Client: What surface does this nanobody cover on its target, the DUF2969 domain-containing protein from Ligilactobacillus?

Target: MKVKKEKNIEVIEEEKKVNGVVVSQLTLGKESLGTIQQEGKRYVVHFPSGEETHTTNKTAAIDTLIREFHLHHS

Starting binder: QLQLVESGGGLVQAGGSMRLSCAASGSFFSTFYGWHRQAPGKQRELVAAIYSGRIEYDDSVKGRFTISRDNTKNTVYLQMNSLKVEDTAVYYCARVVRRGGVYTFYWGQGTQVTVSS

Consultant: It covers a strand and a neighbouring helix. The binder's CDR3 pairs backbone to backbone with target strand residues I9, V11 and E13, while CDR1, CDR2, CDR3 and framework side chains meet the helix around D63, I66, R67 and H70. Numbering is sequential along each chain and follows no antibody scheme. All structures and effects on binding here are computed predictions, not laboratory measurements.

Client: Could you help me understand how the binder mutation F105->L affects recognition of the target?

Consultant: Predicted recognition suffers greatly. In CDR3, F105 makes a backbone hydrogen bond to target I9 and lies against I9, V11, I66, F69 and H70, bridging strand and helix. The variant has no reliable pose, perhaps because the smaller leucine leaves that space underfilled. The starting design remains the running best.

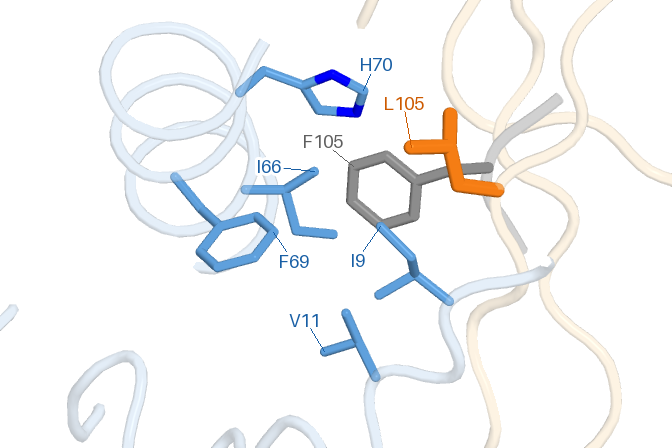
F105->L is shown with target I9, V11, I66, F69 and H70, with the old side chain gray, the new one orange and target residues blue. Only one of the repeated predictions is pictured each time, with dashes for its possible hydrogen bonds; the text counts only contacts that most of the models share.

Client: Tell me whether V96->L affects binding.

Consultant: It seems to: modelled binding weakens sharply. V96 in CDR3 touches target I66, whereas the leucine variant cannot be placed with confidence. Leucine is also hydrophobic, so its different shape may be responsible, but the contacts don't settle it.

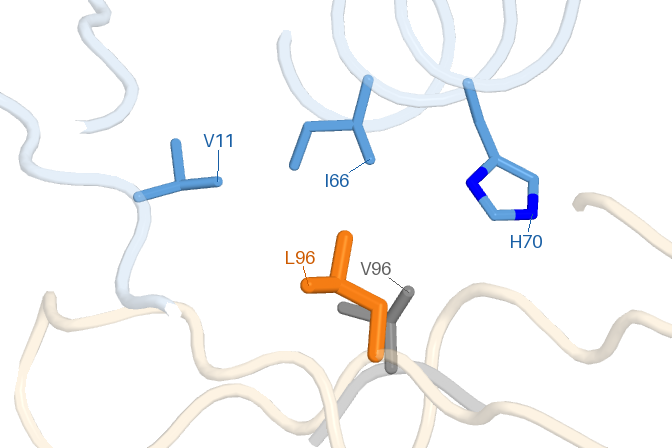
V96->L is shown with target V11, I66 and H70.

Client: Do Y51->R and F105->L make the binder stickier?

Consultant: No, it is predicted to be much less sticky, with no dependable pose. Y51 in CDR2 rests against target D63 and R67, so arginine could meet both attraction and repulsion. Since F105->L already does badly alone, arginine's share is unclear.

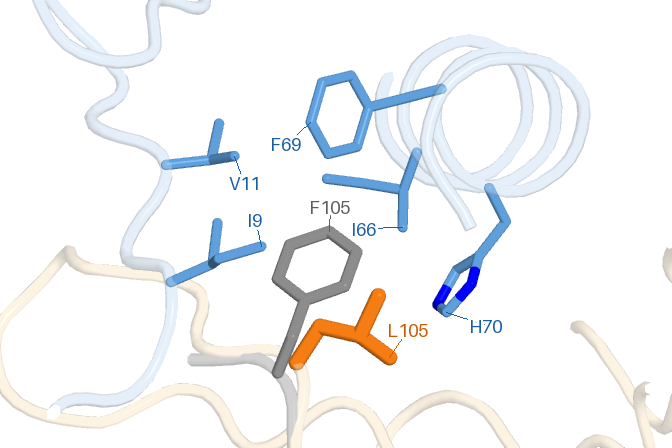
F105->L is shown with target I9, V11, I66, F69 and H70, with the variant laid onto the earlier pose.

Client: Is the effect of F105->E on affinity positive, negative, or null?

Consultant: Strongly negative in the prediction, and no convincing complex forms. Glutamate would put a charge where the ring meets target I9, V11, I66 and F69, and burying it among those nonpolar residues is probably costly.

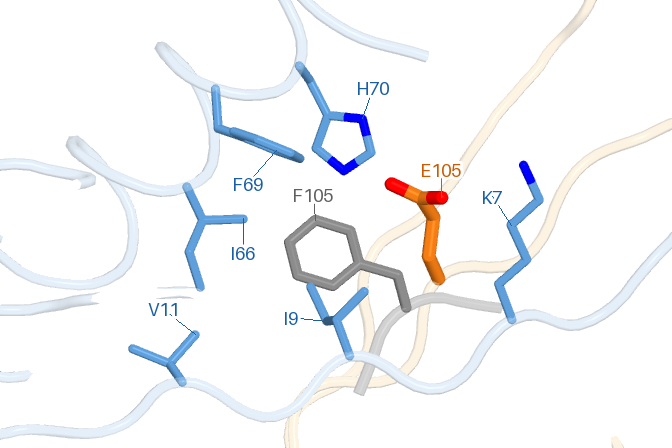
F105->E is shown with target K7, I9, V11, I66, F69 and H70.

Client: Do E56->L and V102->M improve complementarity at the interface?

Consultant: No, computed binding worsens greatly, leaving the pose uncertain. Binder E56 forms a salt bridge with target R67, which leucine cannot make, and binder V102 lies against target E10 and I12. Either mutation could be responsible.

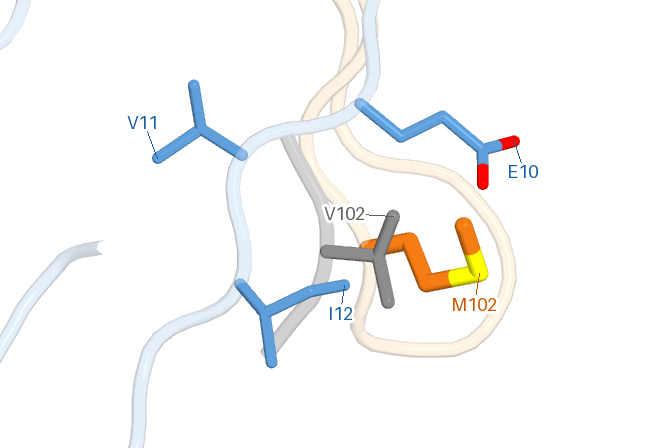
V102->M is shown with target E10, V11 and I12, with the variant laid onto the earlier pose.

Client: Say whether Y103->F raises binding.

Consultant: It doesn't; it lowers predicted binding steeply. Binder Y103 pairs its backbone with target V11 and touches I62 and I66. Phenylalanine lacks only the hydroxyl, yet the variant has no trustworthy placement. Those contacts don't explain so large a loss.

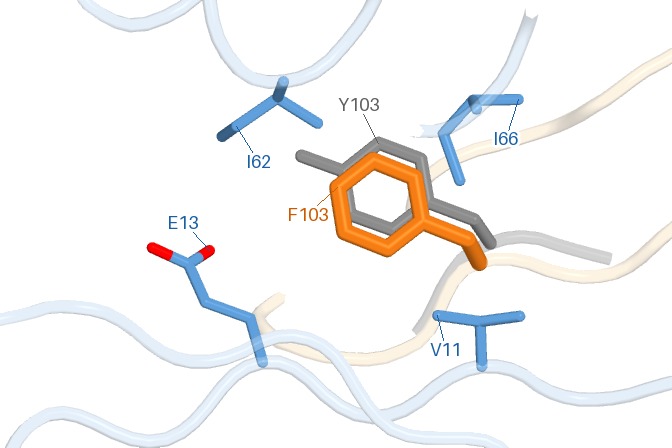
Y103->F is shown with target V11, E13, I62 and I66.

Client: How do V102->M and Y103->V together affect recognition?

Consultant: Modelled recognition suffers badly, and the new contacts are uncertain. Valine at 103 may be too short to reach target I62 and I66, while methionine replaces a strand-favouring valine beside target E10 and I12. Their effects cannot be separated.

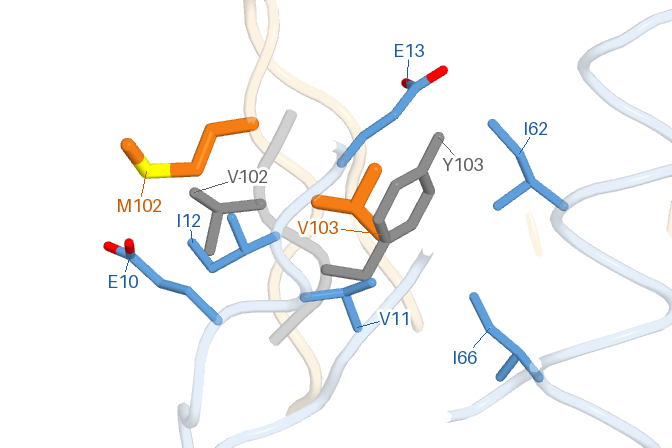
Y103->V and V102->M are shown with target E10, V11, I12, E13, I62 and I66.

Client: Tell me whether F32->S with Y106->D affects binding.

Consultant: It seems to: predicted binding weakens, without a reliable pose. F32 in CDR1 covers target R67 and H70, and Y106 in CDR3 touches target N8. Swapping both rings for small polar groups plausibly sacrifices packing.

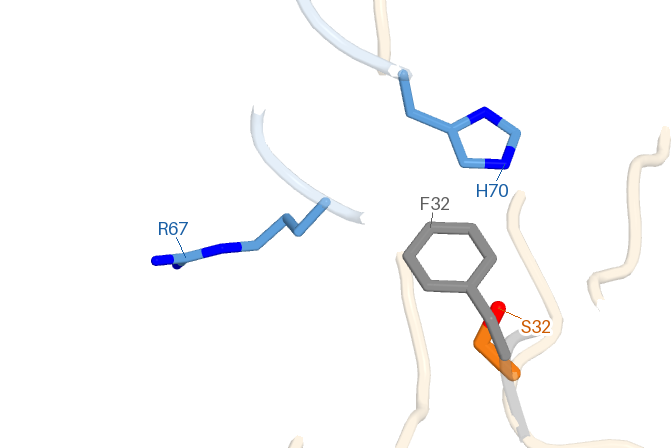
F32->S is shown with target R67 and H70, with the variant laid onto the earlier pose.

Client: Does S52->A make the binder stickier?

Consultant: No, it is expected to be less sticky. S52 in CDR2 hydrogen-bonds to target D63, and alanine has no hydroxyl to offer. That may explain the loss, although the variant's placement is unresolved.

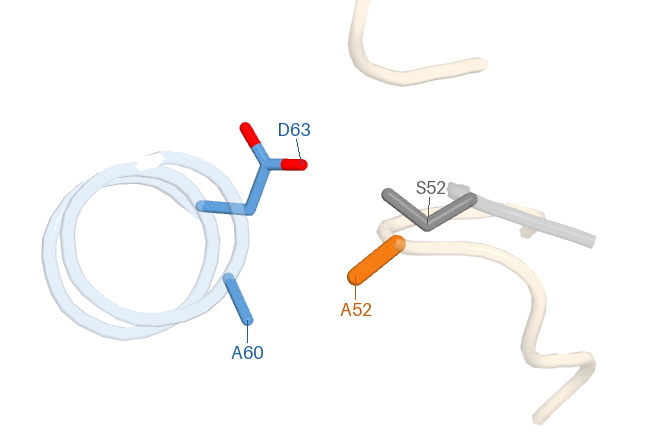
S52->A is shown with target A60 and D63.

Client: Is the effect of S52->D with F105->L positive, negative, or null?

Consultant: Strongly negative for computed affinity, with no credible pose. Aspartate could repel target D63, the serine's partner, but F105->L alone could account for the drop. The running best is still the starting design.

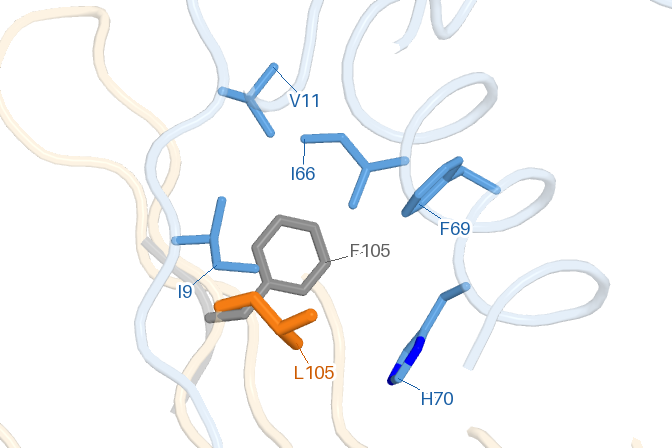
F105->L is shown with target I9, V11, I66, F69 and H70.

Client: Do V96->W and F105->L improve complementarity?

Consultant: Yes, predicted binding improves greatly, and this variant becomes the running best. Where valine touches only target I66, W96 reaches V11, I66, F69 and H70 and hydrogen-bonds to H70. Binder L105 keeps the backbone bond to target I9 but touches just I9 and H70. Elsewhere, binder F32 gains contact with target I66, binder Y103 hydrogen-bonds to target E13, and binder L46 leaves target L71.

Because F105->L alone does badly, the rescue points to tryptophan, which apparently takes over the bridge between strand and helix. Whether it needs the room that leucine frees is unknown.

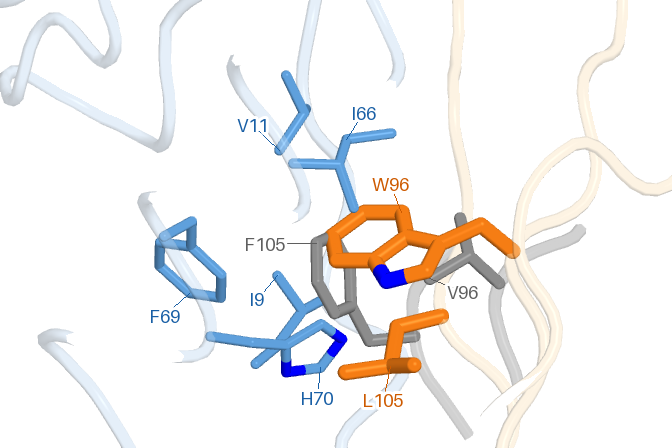
V96->W and F105->L are shown with target I9, V11, I66, F69 and H70.

Client: Say whether adding F32->L and R98->H raises binding.

Consultant: It doesn't; modelled binding falls below the running best. Binder L32 retains target R67 and H70 but loses I66. Binder R98 only grazes target E13, and histidine finds no lasting partner. Binder Y51 and S52 also lose their packing against target D63 and A60, respectively. A looser hold on the helix is a plausible cause, though neither mutation is isolated.

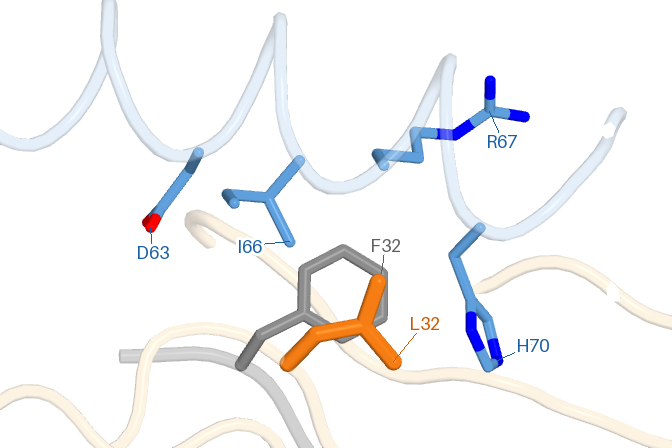
F32->L is shown with target D63, I66, R67 and H70.

Client: Could you explain what E56->Q and L105->Y do to recognition?

Consultant: Predicted recognition suffers. Neutral Q56 gives up the salt bridge to target R67 and touches L71 instead, while binder Y105 merely keeps leucine's partners. Binder F29 gains target T59 and I62, and binder T31 hydrogen-bonds to target D63. However, binder F32 loses target I66 and R67, and binder Y51 loses target D63. The missing charge pair may matter, but so may the added ring.

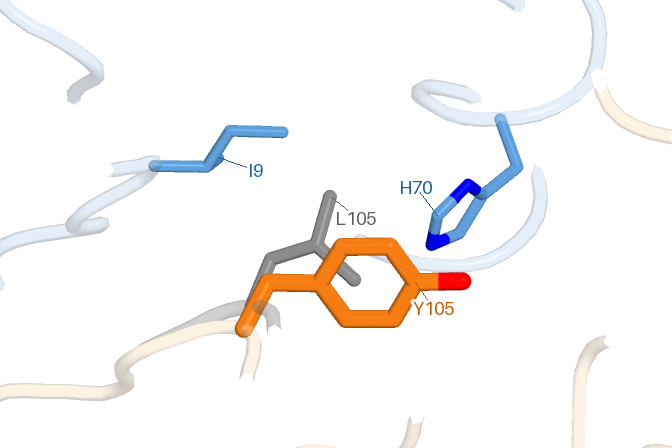
L105->Y is shown with target I9 and H70.

Client: Tell me whether V102->A with L105->M affects binding.

Consultant: It seems to: computed binding weakens drastically, and no clear pose emerges. Alanine offers less surface to target E10 and I12, and flexible methionine may fit target I9 and H70 less snugly than leucine. Either might loosen the strand pairing.

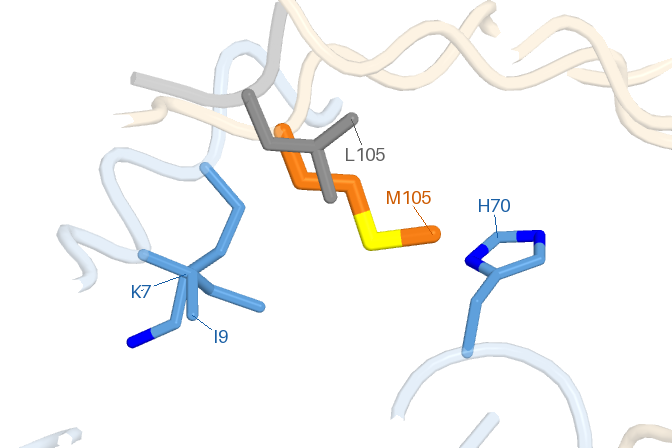
L105->M is shown with target K7, I9 and H70.

Client: Does W96->M make the binder stickier?

Consultant: No, far less sticky by prediction, with no dependable placement. Methionine lacks both the broad ring that spans target V11, I66, F69 and H70 and the ring NH that can bond to H70. This supports tryptophan's role as an anchor, and W96 stays.

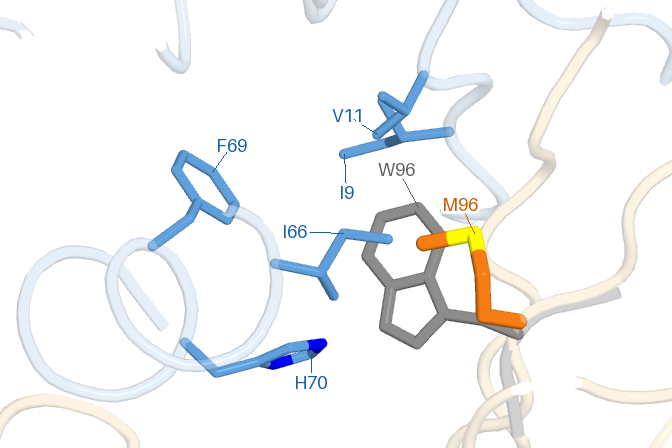
W96->M is shown with target I9, V11, I66, F69 and H70.

Client: Is the effect of F32->W with G101->N positive, negative, or null?

Consultant: Essentially null for predicted affinity, so the running best stands. Binder W32 keeps target I66 and H70 but trades R67 for D63. Binder N101 keeps glycine's backbone bond with target E13 and adds packing and a further hydrogen bond there. The mutations could both be neutral, or could cancel.

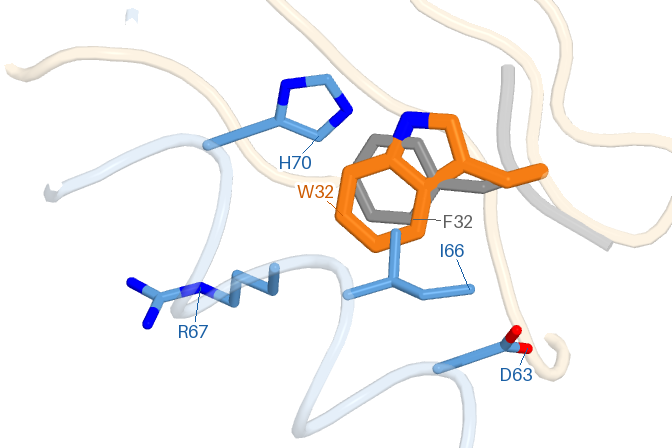
F32->W is shown with target D63, I66, R67 and H70.

Client: Does G101->N alone improve complementarity?

Consultant: Yes, modelled binding improves, making this the running best. The backbone pairing persists, while asparagine supplies a side chain that rests against target E13 and hydrogen-bonds to its backbone, probably securing that end of the paired strands. Binder L46 also gains contact with target H70. By comparison, F32->W appears to offset this benefit in the previous variant.

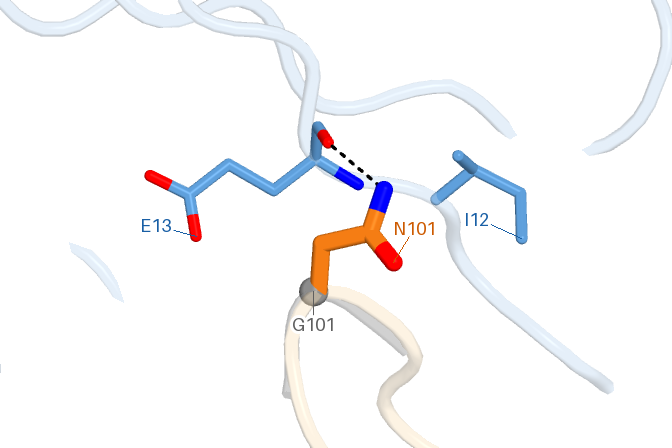
G101->N is shown with target I12 and E13.

Client: Which design is best overall?

Consultant: The one carrying V96->W, G101->N and F105->L. It is predicted to bind far better than the start, with a confidently modelled interface.

Final binder: QLQLVESGGGLVQAGGSMRLSCAASGSFFSTFYGWHRQAPGKQRELVAAIYSGRIEYDDSVKGRFTISRDNTKNTVYLQMNSLKVEDTAVYYCARWVRRGNVYTLYWGQGTQVTVSS

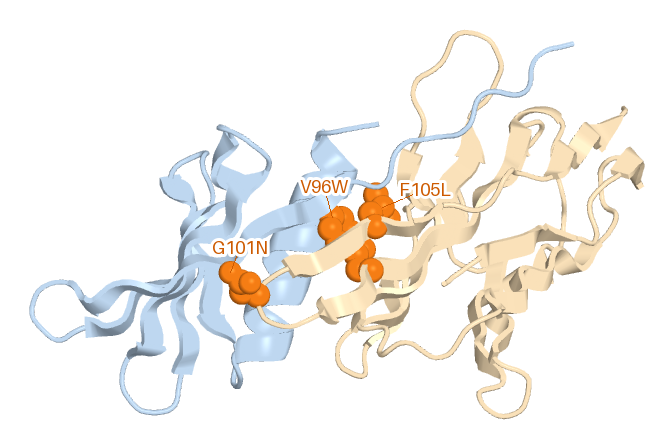
The final complex is shown with the target pale blue, the binder pale orange and side chains that differ from the start as orange spheres.

Client: What does this target want from a binder?

Consultant: The predictions favor a CDR3 that pairs with the target strand from I9 to E13 and sets a large aromatic group against target V11, I66, F69 and H70. Binder W96, with leucine at 105, does this best among these variants. Along the strand, they favor asparagine at binder 101 and tyrosine at 103. Binder V102 is retained, though it never varies alone.

On the helix, they favor keeping binder F32 across target I66, R67 and H70, a small hydrogen-bond donor at binder 52 for target D63, and probably an acid at binder 56 for target R67. The evidence for 32 and 56 comes from paired mutations.

They disfavor putting charge into the hydrophobic patch, removing polar partners along its edge, and leaving both binder 96 and 105 without an aromatic ring. Those positions are best judged together, since leucine at 105 does badly beside valine and well beside tryptophan.